Substitutions in a nanobody against a HicA toxin

A phenylalanine on a helix, flanked by other nonpolar side chains, marks this site on a HicA-family addiction module toxin from the Patescibacteria group. Every structure and binding outcome here comes from computation rather than experiment.

Target sequence: MPRINSVHWKEFERFLLAVGCTFKREKGDHRVYWKEGVKRPIVLPRDTALPVFIILNNLKVLGITREEYLAYLKK

Starting nanobody: QLQLVESGGGLVQAGGSLRLSCTASGSIYYMGWFRQGPGKEREFVAYIHWRTGNTYYADSVKGRFTISRDNAKNTLYLQMNSLKSEDTAVYYCAATSLRRNDEIVWGKGTRVTVSS

Folding the sequences together gives this model.
């Protein structure tokens, strides 16, 4: 299985914007995004090495598979 | 190989407090807490970047829970105050090592039950 690596939070933000998320606000040490049809906001810590468990949690909220995310990264 | 051992779970009255501990057997990049309530998916609670000490919390626990670390003991803590029945869950410690930051190591979990 291809692995998911930690990424700078700005790189994950680019993915969020690419899949239709909209920036809502910054709350302290994190940024909040939302996407129409998603049950709860996407919360993105401003971490230069975003943990994989946060990436996976946000993919789950978005309804995006690991494979879809990895395909995005190959573009 | 990184291994994690949680402790501190138990039965507590609503409004009460409990402190969870998780001791790691290796070098840590991130550590955090997740929880799984009855019939629910596992959800994020809080994490800490080991080197910098930077912390982050789920909105549902912010202001009530405090994550902290003791570098000398290689131990993560979760201080849980103002506990509510919806905090009832198995709490899992999770970590990534400096060596393989793409692999998540999970503890076995420690049960927290909040009675009303």
């Amino acid at each position: 299985m291809p692995r998911i690596n930690s990424v700078h939070w700005k790189e994950f933000e680019r993915f969020l914007l690419a899949v239709g998320c909209t920036f809502k606000r910054e709350k302290g040490d994190h940024r909040v995004y939302w996407k129409e049809g998603v049950k709860r906001p996407i919360v993105l810590p401003r971490d230069t090495a975003l943990p994989v468990f946060i990436i996976l949690n946000n993919l789950k909220v978005l309804g995006i598979t690991r494979e879809e995310y990895l395909a995005y990264l190959k573009k | 190989q990184l291994q994690l051992v949680e402790s501190g779970g138990g039965l507590v009255q609503a409004g009460g407090s409990l402190r969870l501990s998780c001791t790691a057997s290796g070098s840590i990049y991130y550590m955090g807490w997740f929880r799984q309530g009855p019939g629910k998916e596992r959800e994020f609670v809080a994490y800490i970047h080991w080197r910098t000490g930077n912390t982050y919390y789920a909105d549902s626990v912010k202001g009530r829970f405090t994550i902290s670390r003791d570098n000398a003991k290689n131990t993560l803590y979760l201080q849980m105050n103002s506990l509510k029945s919806e905090d009832t869950a198995v709490y899992y410690c999770a970590a990534t090592s400096l060596r393989r930051n793409d692999e998540i190591v999970w503890g076995k979990g420690t049960r927290v039950t909040v009675s009303s």

Numbering is sequential along each chain, with no antibody scheme. That phenylalanine, target Phe53, initially meets binder Tyr30, Phe34, Tyr47, Ala94 and Ile104. Each mutant alters the binder and is compared with the baseline, the best design so far.

Are leucine in place of Tyr30, histidine in place of Thr55 and glutamine in place of Asp102 harmful or helpful to the complex?

Result: Predicted to be harmful. Tyr30 hydrogen-bonds to target Asp47 and Ala49, and Asp102 forms a salt bridge with target Arg3. Their replacements lack the hydroxyl and the charge, but no reliable complex emerges to show the cause.

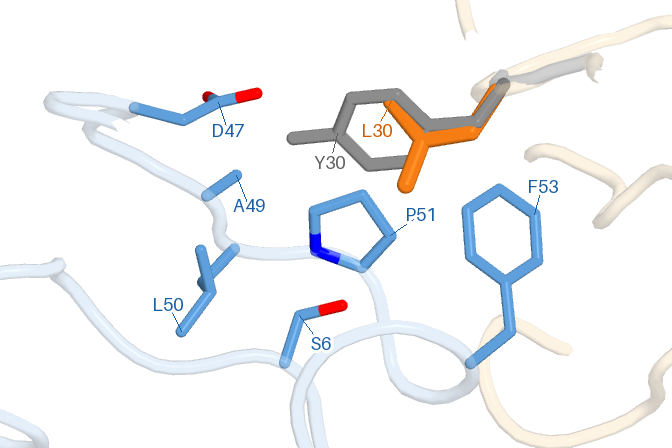
Leucine (orange) in place of Tyr30 (gray), overlaid on the earlier pose, with target Ser6, Asp47, Ala49, Pro51 and Phe53 (blue). In every panel, a dashed line is a polar contact in that particular model; the description keeps to bonds found in a majority of the models.

Does leucine in place of Ile104 weaken or strengthen the binder's grip?

Result: Neither; the predicted grip is essentially unchanged, and Ile104 stays. Leucine still rests against target Phe53 and Leu56 and also reaches Asn57, suggesting tolerance for another aliphatic shape. Elsewhere, a new hydrogen bond may be offset by like charges drawing close.

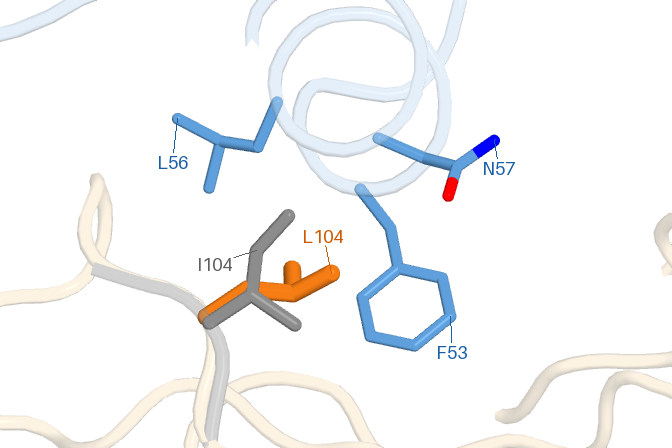
Leucine in place of Ile104, with the old binder overlaid on the new pose, beside target Phe53, Leu56 and Asn57.

Is phenylalanine in place of Tyr47, with valine in place of Ile104, a gain or a loss for binding?

Result: A predicted loss. Tyr47 covers target Pro45, Pro51, Phe53 and Ile54 and hydrogen-bonds to target Asp47. Removing its hydroxyl may matter, though position 104 shrinks too and the mutant's placement is uncertain.

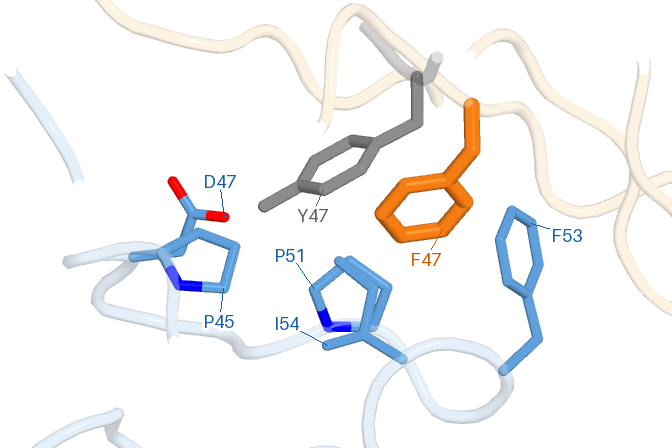
Phenylalanine in place of Tyr47, with target Pro45, Asp47, Pro51, Phe53 and Ile54.

Do tryptophan in place of Tyr47 and lysine in place of Thr55 harm or help the complex?

Result: They harm it, as modelled. Tryptophan may fit poorly where tyrosine both packs and hydrogen-bonds, while Thr55 only grazes target Asp29. Without a dependable structure, this remains conjecture.

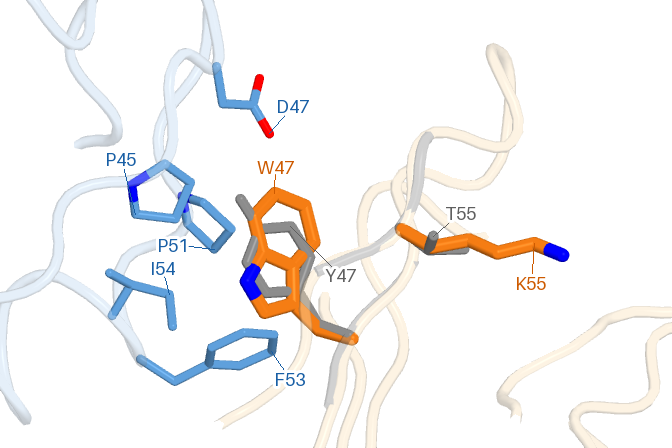
Tryptophan in place of Tyr47 and lysine in place of Thr55, overlaid on the earlier pose, with target Pro45, Asp47 and Phe53.

Does tryptophan in place of Tyr29 loosen or tighten the grip?

Result: It loosens the predicted grip. Tyr29 merely brushes target Ser6 and Ala49, and the mutant cannot be placed reliably, so the contacts leave this unexplained.

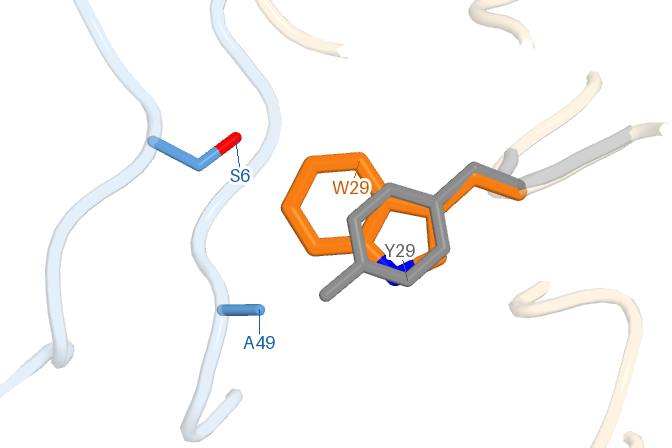
Tryptophan in place of Tyr29, overlaid on the earlier pose, with target Ser6 and Ala49.

Does binding gain or lose from tyrosine in place of Thr55 and tryptophan in place of Asp102?

Result: It is expected to lose. Tryptophan cannot keep the salt bridge to target Arg3, a plausible cost, but added bulk at 55 could also contribute. The new contacts are unresolved.

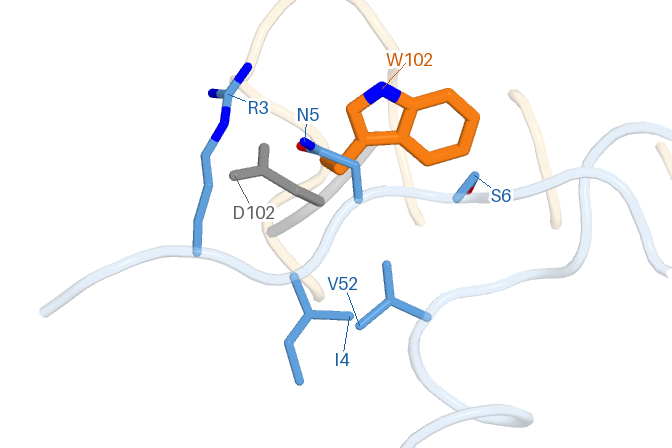
Tryptophan in place of Asp102, overlaid on the earlier pose, with target Arg3, Asn5 and Val52.

Are histidine in place of Tyr30 and serine in place of Thr55 harmful or helpful?

Result: Very helpful in the prediction, and both enter the baseline. Histidine keeps the hydrogen bond to target Ala49's backbone and the packing against Pro51 and Phe53, though not tyrosine's bond to target Asp47. Serine still skims target Asp29, and binder Ile104 gains contact with target Val52. The smaller ring may seat better, but neither substitution is tested alone.

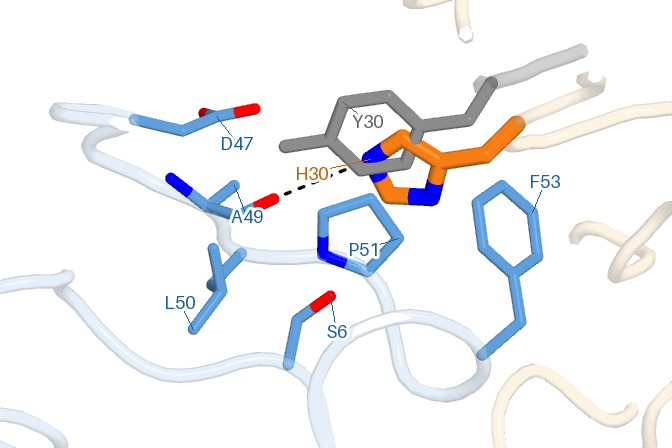
Histidine in place of Tyr30, with target Asp47, Ala49, Pro51 and Phe53.

Do phenylalanine in place of Tyr47, aspartate in place of Asn101 and glycine in place of Asp102 weaken or strengthen the grip?

Result: They greatly weaken the computed grip. No trustworthy arrangement is found. Losing both the hydroxyl that bonds to target Asp47 and the charge that pairs with target Arg3 may be responsible.

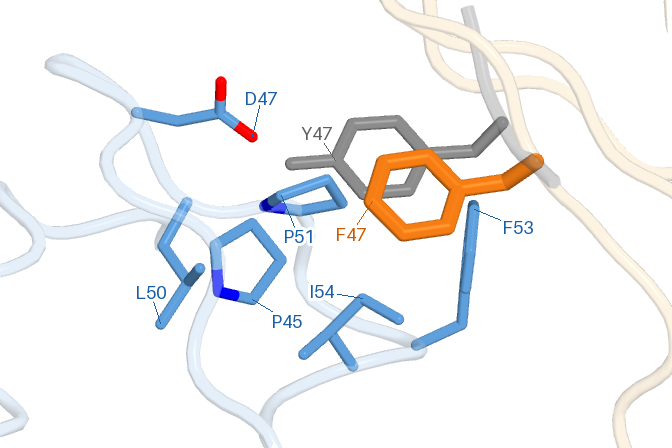
Phenylalanine in place of Tyr47, with target Pro45, Asp47, Leu50, Pro51, Phe53 and Ile54.

Is isoleucine in place of Glu103 a gain or a loss?

Result: A predicted gain, carried forward. Neither side chain steadily touches the target, but binder Arg100 now lies against target Arg3, and binder Asn101 hydrogen-bonds to target Ser6's backbone. The effect seems indirect, perhaps through loop shape.

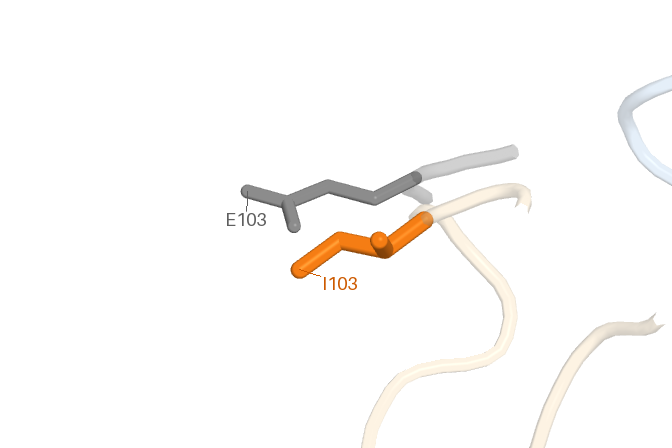
Isoleucine in place of Glu103, with no target residue near enough to draw.

Do lysine in place of Asn54, aspartate in place of Asn101 and valine in place of Ile104 harm or help?

Result: They help the modelled complex, and all are kept. Aspartate retains the backbone bond to target Ser6 and adds hydrogen bonds to target Asn5 and Ser6, whose donor groups suit a carboxylate. Valine preserves packing against target Val52 and Phe53, and position 54 still makes no lasting contact. A seemingly intermittent bond from binder His30 to target Asp47 drops out. Aspartate is a plausible but unproven source of the gain.

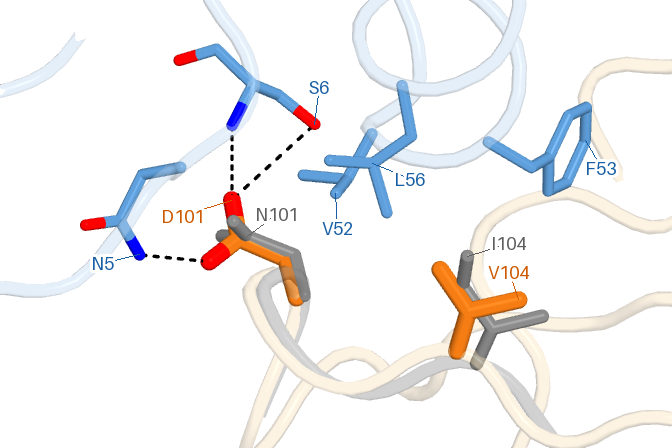
Aspartate in place of Asn101 and valine in place of Ile104, with target Asn5, Ser6, Val52, Phe53 and Leu56.

Is the grip weaker or stronger with glycine in place of Arg100 and tyrosine in place of Asp102?

Result: Weaker, as computed. Glycine removes a like charge near target Arg3, but also the packing there. Tyrosine leans on target Asn5 and Val52 without the salt bridge, and binder Asp101 loses some of its hydrogen bonding. These losses apparently outweigh any relief from repulsion.

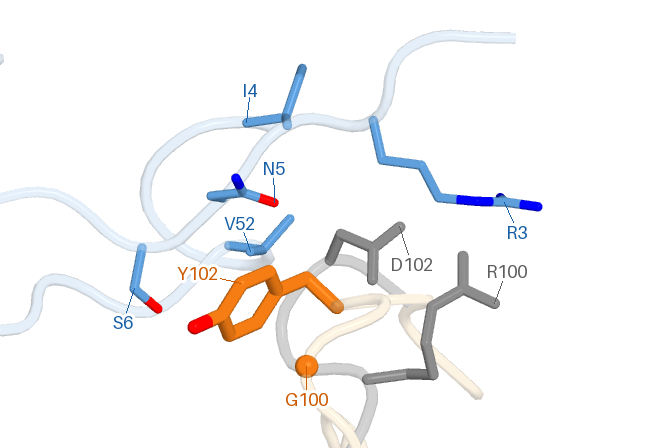
Tyrosine in place of Asp102 and glycine in place of Arg100, with target Arg3, Asn5, Ser6 and Val52.

Are glycine in place of His30 and asparagine in place of Tyr56 a gain or a loss?

Result: A large predicted loss. Binder His30 lies against target Ala49, Pro51 and Phe53, and binder Tyr56 against target Asp29, Pro45 and Asp47. Removing both rings probably strips away packing, although the resulting geometry is uncertain.

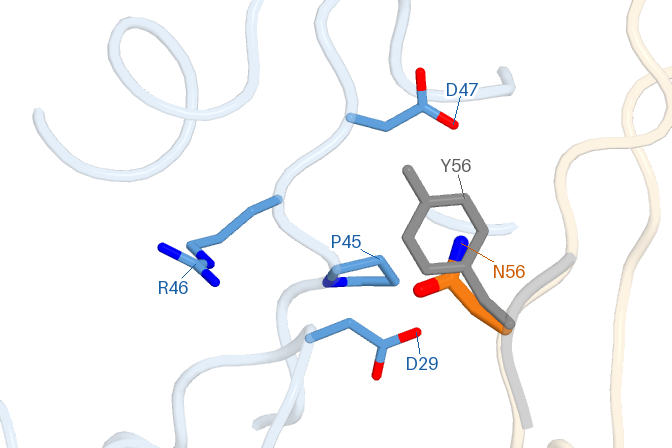
Asparagine in place of Tyr56, with target Asp29, Pro45, Arg46 and Asp47.

Is lysine in place of Tyr56 harmful or helpful?

Result: Predicted to be very harmful. Lysine forms a salt bridge with target Asp29, bonds to target Arg46's backbone and still touches Pro45. However, packing against target Asp29 and Asp47 goes, as does binder Asp59's hydrogen bond to target His30. This lone substitution suggests that an attractive charge cannot replace the broad ring here.

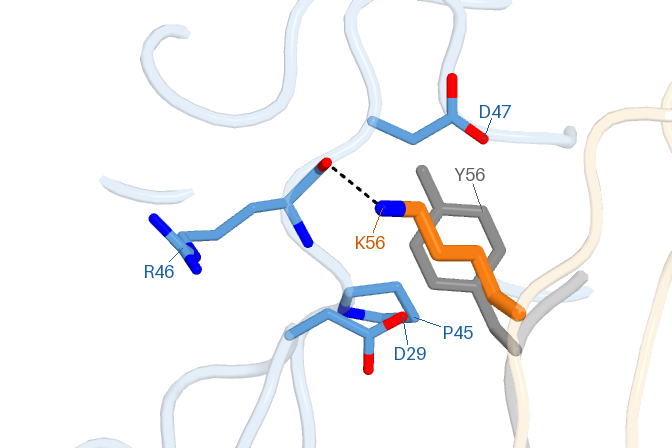
Lysine in place of Tyr56, with target Asp29, Pro45, Arg46 and Asp47.

Do alanine in place of Tyr29 and tyrosine in place of His30 weaken or strengthen the grip?

Result: They sharply weaken the predicted grip. Alanine gives up faint contact with target Ser6 and Ala49. Tyrosine keeps the backbone bond to Ala49 but no longer packs against it, and binder Asp101 disengages from target Asn5. Either substitution could be responsible.

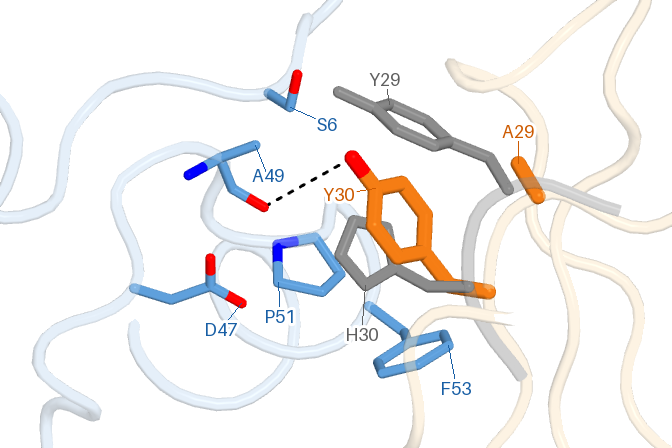
Tyrosine in place of His30 and alanine in place of Tyr29, with target Ser6, Asp47, Ala49, Pro51 and Phe53.

Does binding gain or lose from valine in place of Ala95 and phenylalanine in place of Thr96?

Result: It is expected to lose heavily. Thr96 sits against target Phe53, which Ala95 just reaches. Larger side chains may crowd that ring, though no reliable model confirms it.

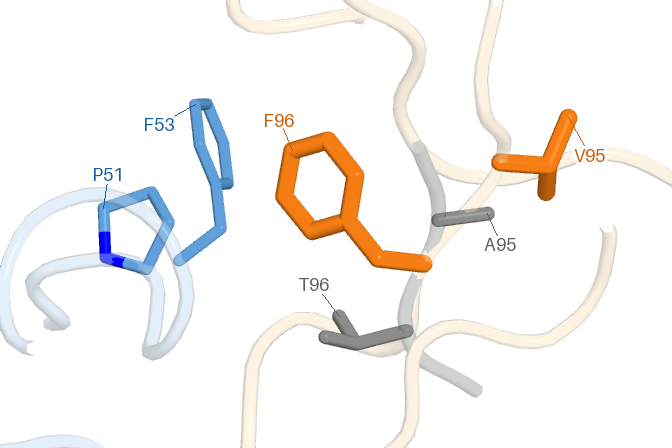
Phenylalanine in place of Thr96 and valine in place of Ala95, with target Pro51 and Phe53.

Are tyrosine in place of His30, asparagine in place of Lys54 and threonine in place of Ser55 harmful or helpful?

Result: Very harmful, as modelled. Tyrosine regains its bond to target Asp47, but packing is lost from binder position 30 to target Ala49, from Ala94 to target Phe53 and from Asp101 to target Asn5. Positions 54 and 55 hardly engage the target either way, which implicates position 30 without isolating it.

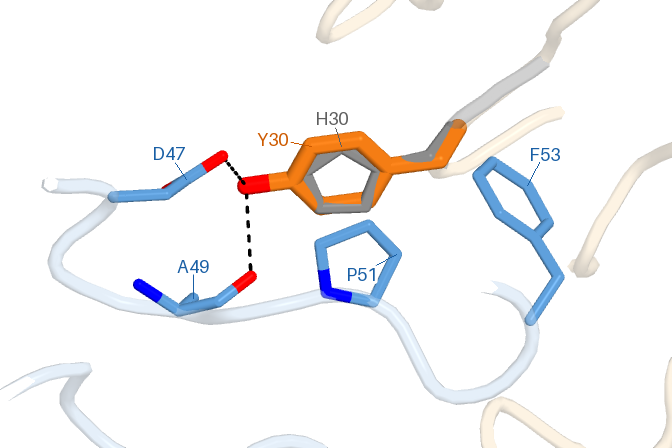
Tyrosine in place of His30, with target Asp47, Ala49, Pro51 and Phe53.

The best design carries His30, Lys54, Ser55, Asp101, Ile103 and Val104. It is predicted to bind far better than the start, with a confidently modelled interface.

Final sequence: QLQLVESGGGLVQAGGSLRLSCTASGSIYHMGWFRQGPGKEREFVAYIHWRTGKSYYADSVKGRFTISRDNAKNTLYLQMNSLKSEDTAVYYCAATSLRRDDIVVWGKGTRVTVSS

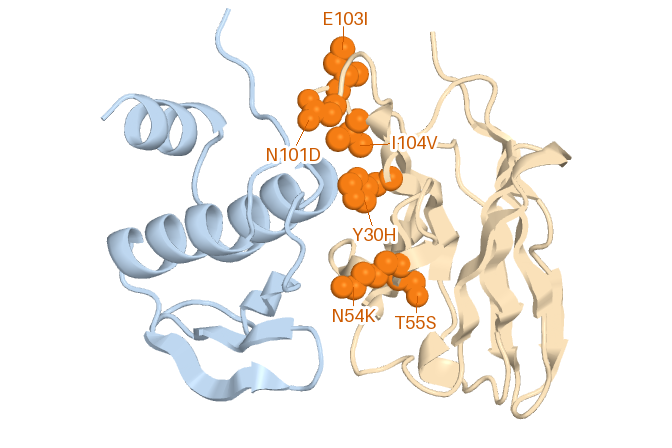
The final complex, with the target pale blue, the binder pale orange and side chains that differ from the start as orange spheres.

The predictions favor a binder that surrounds target Phe53 with rings at 30, 34 and 47, small side chains at 94 and 96, and an aliphatic residue at 104. They prefer His30, accompanied by Ser55, and retain Tyr47 for its packing and hydroxyl and Tyr56 for its broad face over target Pro45. Around this core they favor binder acids: Asp59 for target Lys27, Asp101 for target Asn5 and Ser6, and Asp102 for target Arg3. At 103, which lacks steady contact, they prefer isoleucine to glutamate.

They disfavor tryptophan at 29 and lysine at 56. On the less direct evidence of combined substitutions, they also disfavor replacing Tyr47 or Asp102, removing the ring at 30, and adding bulk at 95 and 96.